The target is FliS, a bacterial chaperone that holds flagellin before it is exported to build the flagellum. The site is a mostly helical surface beside a short loop, where nonpolar side chains lie among charged and polar ones.

Target sequence: MNAMRALSQYQKVDSHAQTSEATPHRLVQMLMQGSLDRMAQAKGALSRGQVAQKGEMLGKAVAIIGGLRQGLDPSKTANEKSVKDLDDLYAYMSGRLTEANIKNDPQLIDEVARLMITVKSGWDAIANHDSALPA

Starting binder, a 94-residue minibinder: SELEQTKKDKEKLEKAFKAVRDSGGKDEKAAEEFAKQAEKIIERNKDKADPELIEEGRKQLEKFKKAKDKGTVDVAQTAQLLQFILLLLPDDPN

Predicted starting complex, target first:
């Protein structure tokens, strides 16, 4: 509940918080999608009783979110608070996936997937604007 | 075997990344090793992985090589590239 309210306020302010001058838009899009794919695979594995495979998929999703966090650079943005808020959101998502793994709780996986979809939609909107510029 | 090669590819790339990270991106030899390992993974998986992922991997590796040559390797961007290149590795088949 708190993370969803924070995300809502953050998305309203500026989805450009992830943006930097040399930010590889497509690479970040593919990382976000890759994390969603791993979460979906983890849910599928869990529904089939494949607990070890579920753990592996959630571990990969957490690693991808870690990569997204390491790509944030508050020194390269005019809005340090927006970068901090996004980093806090990614930290929350990683913690919830870790909890989902311990508890075998698919609802926590769904929670994080919804958050990532929201973050990705904001990122996709920026990429569409940028892709309209090049000849 | 594919599983054994995938484990080796992952381990070598991660080791090279840690050397880049530990130097703050300033060790050109570490950056060159990272680029070498990333290129091996791209080449090994070019016919198996999604062609769009392969194309993006080549673009981002070329940008990384330019940054290496200019002495402007950024650890944060390298961490993202690491996770992206790992996406090219085959999934557990079952």
């Amino acid at each position: 509940m708190n993370a969803m309210r924070a995300l809502s306020q953050y998305q309203k302010v500026d989805s450009h918080a992830q943006t930097s001058e040399a930010t590889p838009h497509r690479l970040v899009q593919m990382l976000m999608q890759g994390s969603l794919d791993r979460m979906a695979q983890a849910k599928g594995a869990l529904s089939r009783g494949q607990v070890a495979q579920k753990g592996e998929m959630l571990g990969k999703a957490v690693a991808i979110i870690g990569g997204l966090r390491q790509g944030l650079d508050p020194s390269k943005t005019a809005n340090e608070k927006s970068v901090k808020d996004l980093d806090d959101l990614y930290a929350y998502m990683s913690g919830r996936l870790t909890e989902a793994n311990i508890k075998n709780d698919p609802q926590l996986i769904d929670e994080v997937a919804r958050l990532m979809i929201t973050v990705k939609s904001g990122w996709d909107a920026i990429a569409n604007h940028d892709s309209a510029l090049p000849a | 075997s594919e599983l054994e090669q995938t484990k080796k590819d992952k381990e070598k790339l991660e080791k090279a990344f840690k050397a880049v990270r530990d130097s703050g991106g300033k060790d050109e030899k570490a950056a060159e090793e990272f680029a070498k390992q990333a290129e091996k993974i791209i080449e090994r998986n070019k016919d198996k992985a999604d062609p769009e992922l392969i194309e993006e991997g080549r673009k981002q590796l070329e940008k990384f090589k330019k940054a290496k040559d200019k002495g402007t390797v950024d650890v944060a961007q390298t961490a993202q590239l690491l996770q992206f290149i790992l996406l090219l590795l085959p999934d557990d088949p079952n």

The binder meets the site with helix 3, helix 4 and the loop that follows. Helix 3 lies against target Arg26, Leu27 and Met30, while helix 4 reaches from target Leu27, Met30 and Leu31 across to the stretch from Ala63 to Gly71.

All structures and changes in binding here are predictions, not measurements. Each round makes one mutation in the baseline, the best binder so far.

Round 1. If the binder carried Q83H, would its predicted binding get stronger?

Result: No, it would stay about the same, so the baseline stands. Binder Gln83, on helix 4, rests against target Ala63. Histidine keeps that contact, hydrogen-bonds to the Ala63 backbone and reaches target Gly67. The added contacts bring no clear advantage, but another polar side chain appears acceptable here.

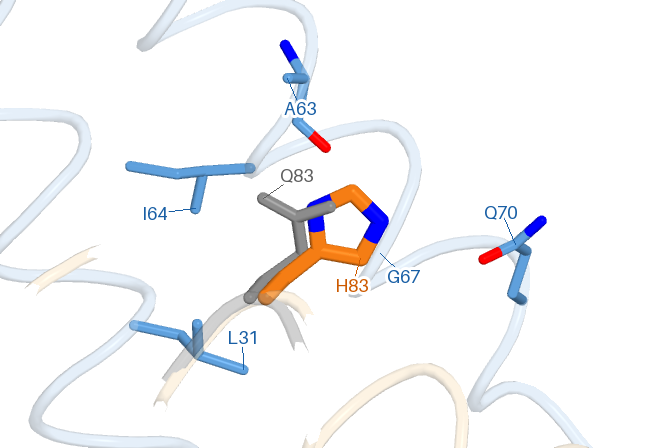
Q83H near target Ala63, Ile64 and Gly67, with the old side chain in gray, the new one in orange and target residues in blue. Only one of the repeated predictions is pictured each time, with dashes for its possible hydrogen bonds; only those that persist from model to model count as bonds in the text.

Round 2. Does binding survive K63A intact?

Result: Yes, and it is predicted to improve greatly. Binder Lys63, on helix 3, has no lasting contact with the target, and alanine only grazes target Ala22. The gains come nearby: binder Lys59 and Gln60 now settle against Ala22, and Gln60 hydrogen-bonds to the backbone of target Thr23. Removing a long, charged side chain probably lets helix 3 sit closer to this target loop. K63A joins the baseline.

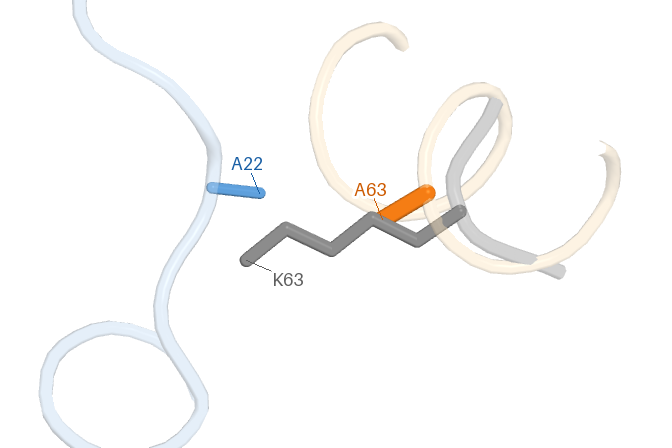
K63A beside target Ala22.

Round 3. What does Q83L do to the strength of the complex?

Result: It is predicted to weaken it sharply, and Gln83 stays. Glutamine leans on target Ala63, but with leucine the binder cannot be placed reliably, so there are no new contacts to interpret. Since histidine is tolerated, the loss of polarity is a possible cause.

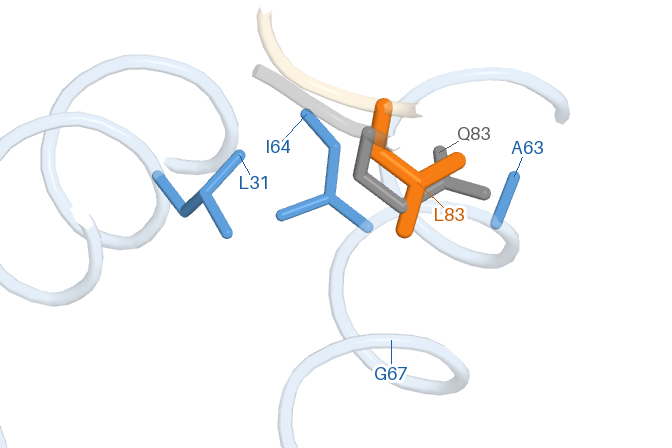
Q83L with target Leu31, Ala63, Ile64 and Gly67.

Round 4. If the binder carried L87W, would it hold the target more tightly?

Result: No, predicted binding would weaken instead, so Leu87 is kept. This helix 4 leucine sits against target Ile64, whereas tryptophan meets target Met30 and Gly34. The large ring may fit poorly in the leucine's place, giving up a useful nonpolar contact.

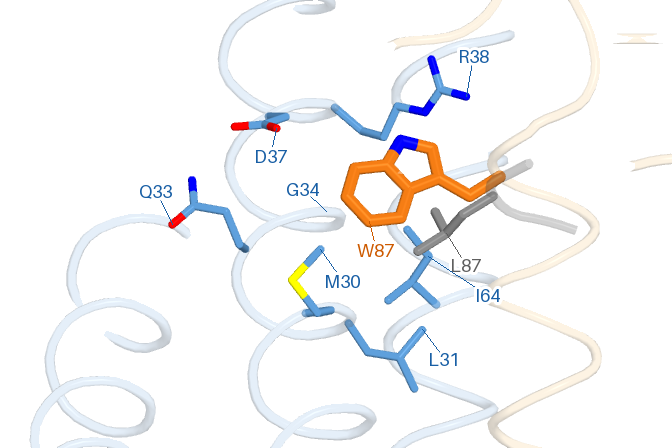
L87W among target Met30, Gly34 and Ile64.

Round 5. Does binding come through Q83K intact?

Result: No, computed binding falls steeply, and the mutation is dropped. Lysine touches target Ala63 just as glutamine does, but binder Lys59 loses target Ala22 and binder Ala76 loses target Gly71. A positive charge near this largely nonpolar patch may unsettle the binder's position. Taken together, the variants suggest that position 83 suits a polar but mostly uncharged side chain.

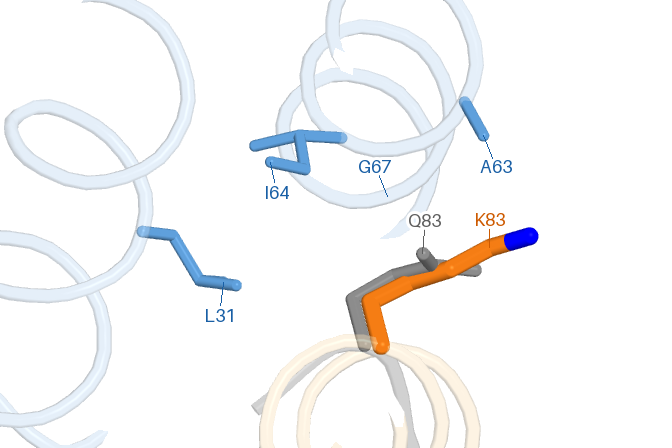
Q83K near target Ala63, Ile64 and Gly67.

Round 6. What does L53Y do to the strength of the complex?

Result: It strengthens it, by prediction. Binder Leu53, on helix 3, lies against target Met30. Tyrosine keeps this contact and adds a hydrogen bond to the Met30 backbone, while binder Phe84 gains a contact with target Leu31. The ring offers methionine a broad surface and the hydroxyl offers a polar tip, and either could contribute. L53Y is carried forward with K63A.

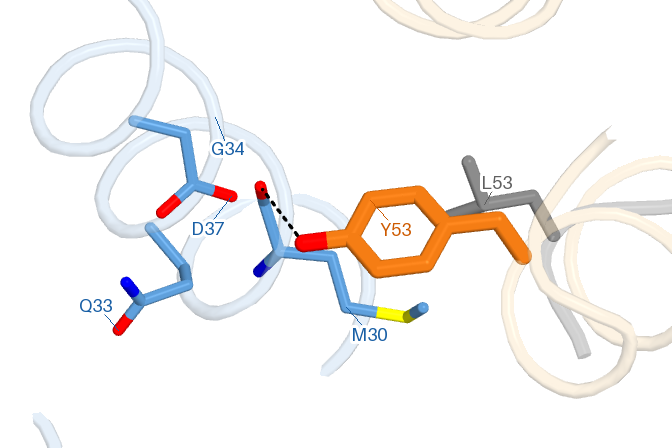
L53Y with target Met30, Gln33, Gly34 and Asp37.

Round 7. If the binder carried E56I, would binding get stronger?

Result: No, it is expected to become far weaker, and the baseline stands. Binder Glu56, on helix 3, lies along target Arg26 and Met30. Isoleucine touches both and adds target Leu27, but binder Gln60 loses its hydrogen bond to target Thr23. The extra nonpolar contact apparently cannot make up for that loss, or for removing a negative charge beside an arginine.

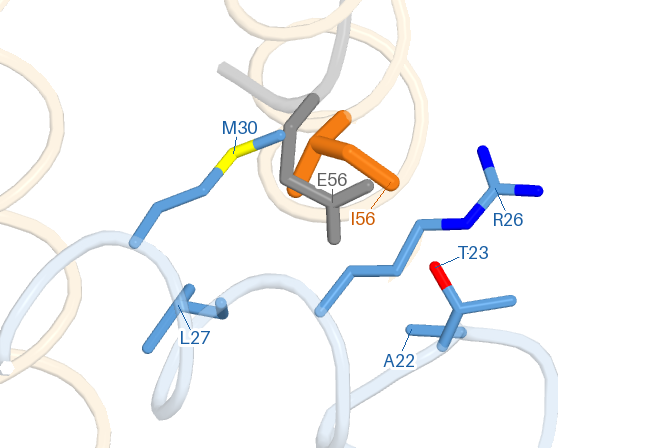
E56I near target Thr23, Arg26, Leu27 and Met30.

Round 8. Does binding survive L81T intact?

Result: No, it weakens greatly in the model, so Leu81 stays. This helix 4 leucine only brushes target Leu27, and threonine makes no consistent contact. Yet binder Gln60 loses its hold on target Ala22 and Thr23, and binder Leu87 leaves target Ile64. Leu81 may brace the binder's own helices, a job less suited to threonine, which is smaller, more polar and a poorer helix former.

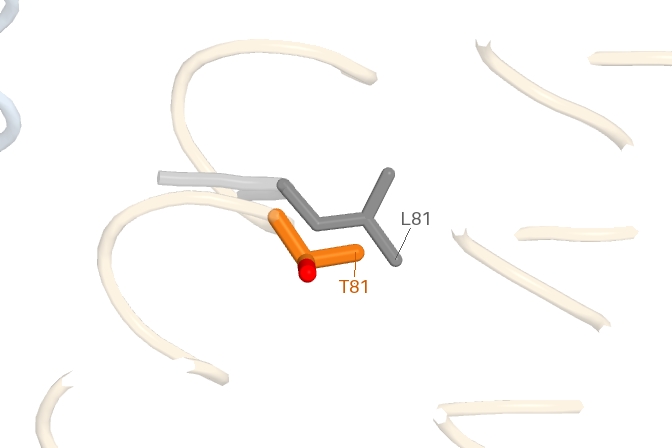
L81T, with no target residue close enough to be drawn.

Round 9. What does Q80V do to the strength of the complex?

Result: Nothing notable is predicted, and Gln80 remains. On helix 4, glutamine meets target Leu31 and Gly71, while valine meets target Leu27 instead. Binder Gln83 and Leu87 pick up contacts with Leu31, and binder Gln60 slips off target Ala22. These gains and losses seem to cancel.

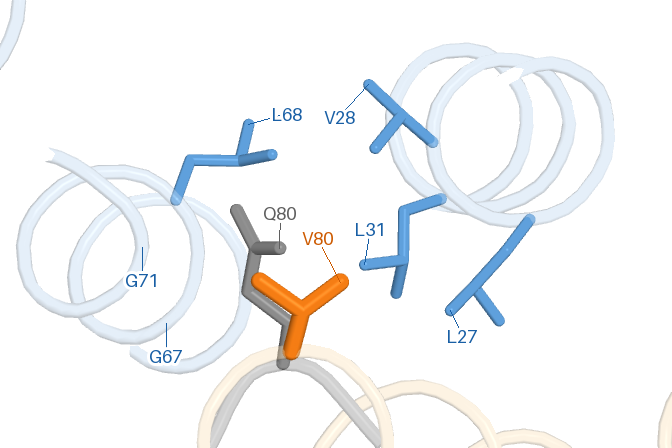
Q80V among target Leu27, Leu31 and Gly71.

Round 10. If the binder carried E56Q, would it bind more strongly?

Result: No, predicted binding would be much weaker, so the glutamate is kept. Glutamine has nearly the same shape and touches the same target residues, Arg26 and Met30. The main difference is charge, which points to an attraction between binder Glu56 and target Arg26, although the model shows no salt bridge between them.

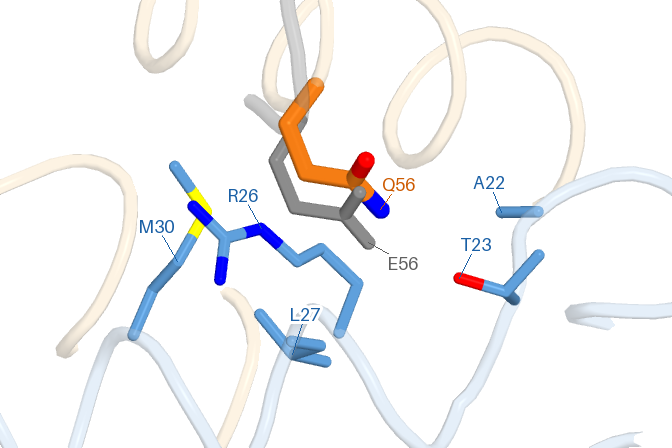
E56Q beside target Arg26, Leu27 and Met30.

Round 11. Does binding come through D91W intact?

Result: Yes, predicted binding is about the same, and the baseline is unchanged. Binder Asp91, in the loop after helix 4, forms salt bridges with target Arg38 and Lys60 and touches target Met57. Tryptophan gives up both bridges and lies against target Gln53 and Met57. Its broad surface may compensate, or the bridges may be worth little, as is common for those exposed to water.

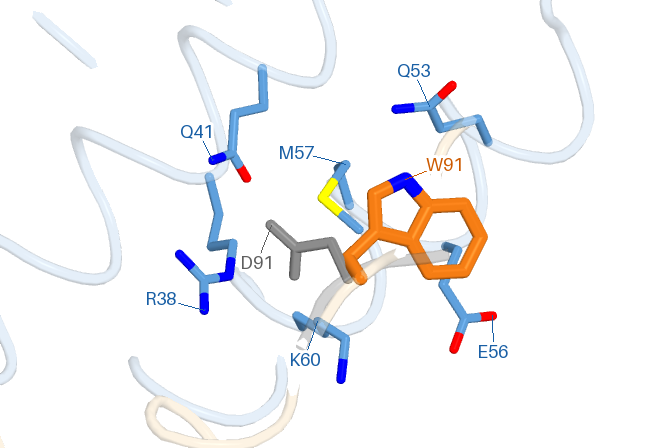
D91W with target Arg38, Gln53, Met57 and Lys60.

Round 12. What does A76L do to the strength of the complex?

Result: It weakens the modelled complex and is set aside. At this helix 4 position, alanine and leucine both just skim target Gln70, so the contacts do not explain the loss. There may be too little room for a larger side chain.

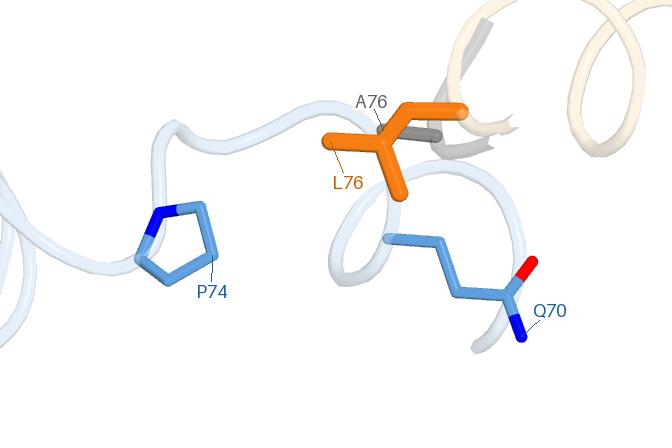
A76L near target Gln70 and Pro74.

Round 13. If the binder carried E56G, would binding get stronger?

Result: No, it is predicted to weaken severely, and the glutamate stays. Glycine loses the contact with target Arg26 and hardly reaches target Met30. A new hydrogen bond from the backbone of binder Leu87 to target Arg38 does not compensate. Charge and packing are both removed, and glycine may also loosen helix 3.

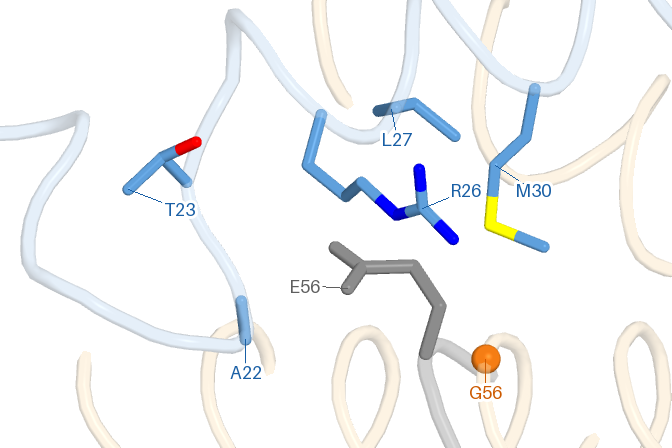
E56G with target Arg26, Leu27 and Met30.

Round 14. Does binding survive F84I intact?

Result: No, a large loss is predicted, so Phe84 is retained. From helix 4, both side chains touch target Leu27, Met30 and Leu31, so the contact partners alone give no explanation. The flat aromatic ring probably covers this nonpolar patch more fully than the smaller, branched isoleucine.

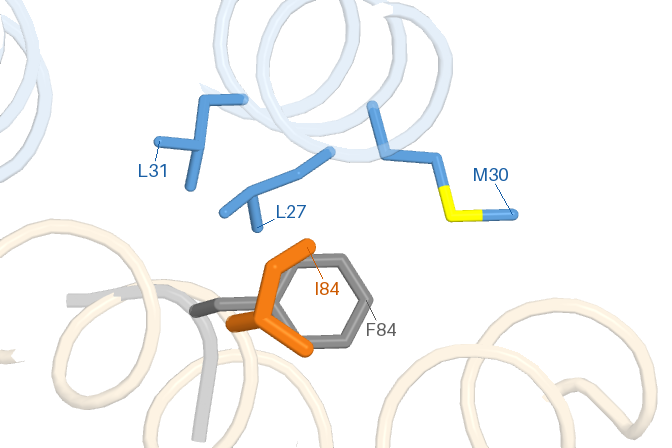
F84I against target Leu27, Met30 and Leu31.

Round 15. What does A76G do to the strength of the complex?

Result: It is predicted to strengthen it. Binder Ala76 lightly touches target Gln70, and glycine lightly touches both Gln70 and Gly71. Glycine usually costs a helix some stability, but here the lack of a side chain may allow a closer approach. That would fit the order of glycine, then alanine, then leucine. A76G enters the baseline alongside K63A and L53Y.

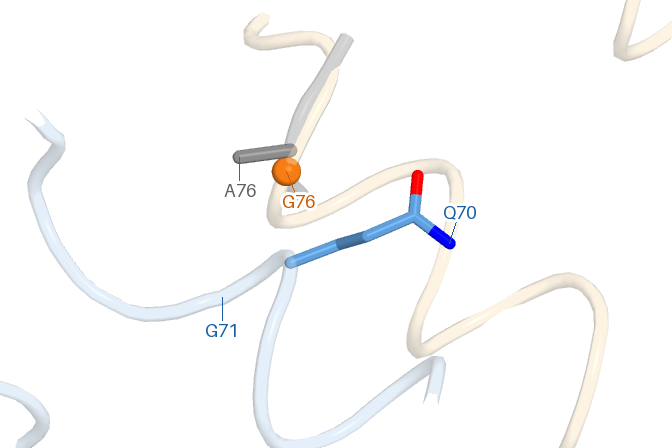
A76G beside target Gln70 and Gly71.

Round 16. If the binder carried E56A, would it hold the target more tightly?

Result: No, computed binding would drop sharply, and the baseline stands. Alanine keeps the glutamate's contact with target Met30 but loses target Arg26. Binder Lys59, Phe84 and Leu87 also lose target Ala22, Leu31 and Gly34, respectively. Alanine favors helices, so helix stability is an unlikely common cause at this position. What every replacement lacks is the negative charge.

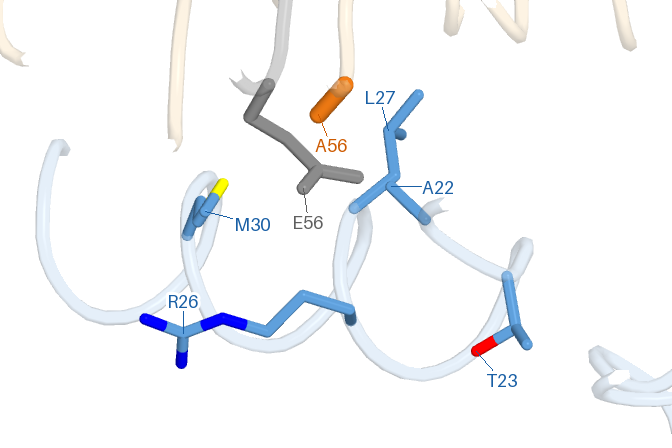
E56A near target Ala22, Arg26 and Met30.

Round 17. Does binding survive K59L intact?

Result: Yes, it is expected to be about the same, and Lys59 remains. Lysine and leucine both rest on target Ala22 from helix 3. That contact probably needs only the hydrocarbon part of the side chain, which either residue supplies.

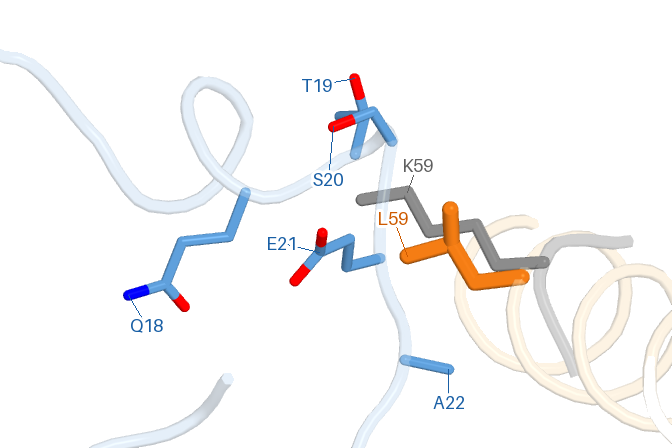
K59L with target Ser20, Glu21 and Ala22.

The best design overall carries L53Y, K63A and A76G. It is predicted to bind far better than the starting binder, and its interface is modelled with confidence.

Final sequence: SELEQTKKDKEKLEKAFKAVRDSGGKDEKAAEEFAKQAEKIIERNKDKADPEYIEEGRKQLEAFKKAKDKGTVDVGQTAQLLQFILLLLPDDPN

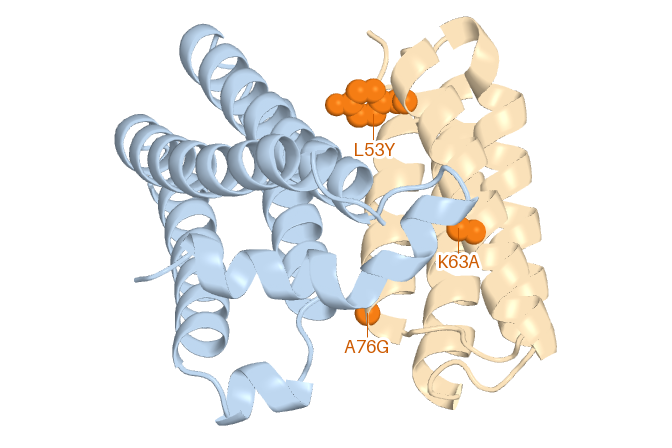
The whole final complex, with the target in pale blue, the binder in pale orange and the mutations L53Y, K63A and A76G as orange spheres.

Against FliS, the predictions favor a binder that covers the nonpolar patch of target Leu27, Met30, Leu31 and Ile64 with well-fitted side chains. On the binder, that means an aromatic Phe84 rather than isoleucine, Leu87 rather than tryptophan, and Tyr53 against target Met30, although the tyrosine's hydrogen bond is not seen in the final model. Binder Leu81 seems to give support despite scarcely meeting the target.

Around that patch, they favor glutamate at binder position 56, beside target Arg26, and a polar, mostly uncharged residue at 83. Binder Glu52 forms a salt bridge with Arg26 and binder Gln60 hydrogen-bonds to the target loop, though neither is varied here. Small residues are preferred where the binder appears to need a close approach, with alanine at 63 and glycine at 76. Binder positions 59, 80 and 91 each tolerate the one alternative tried.

The changes to avoid in the binder, by these predictions, are removing the charge at 56, placing leucine or lysine at 83, shrinking 81 or 84, and adding bulk at 63, 76 or 87.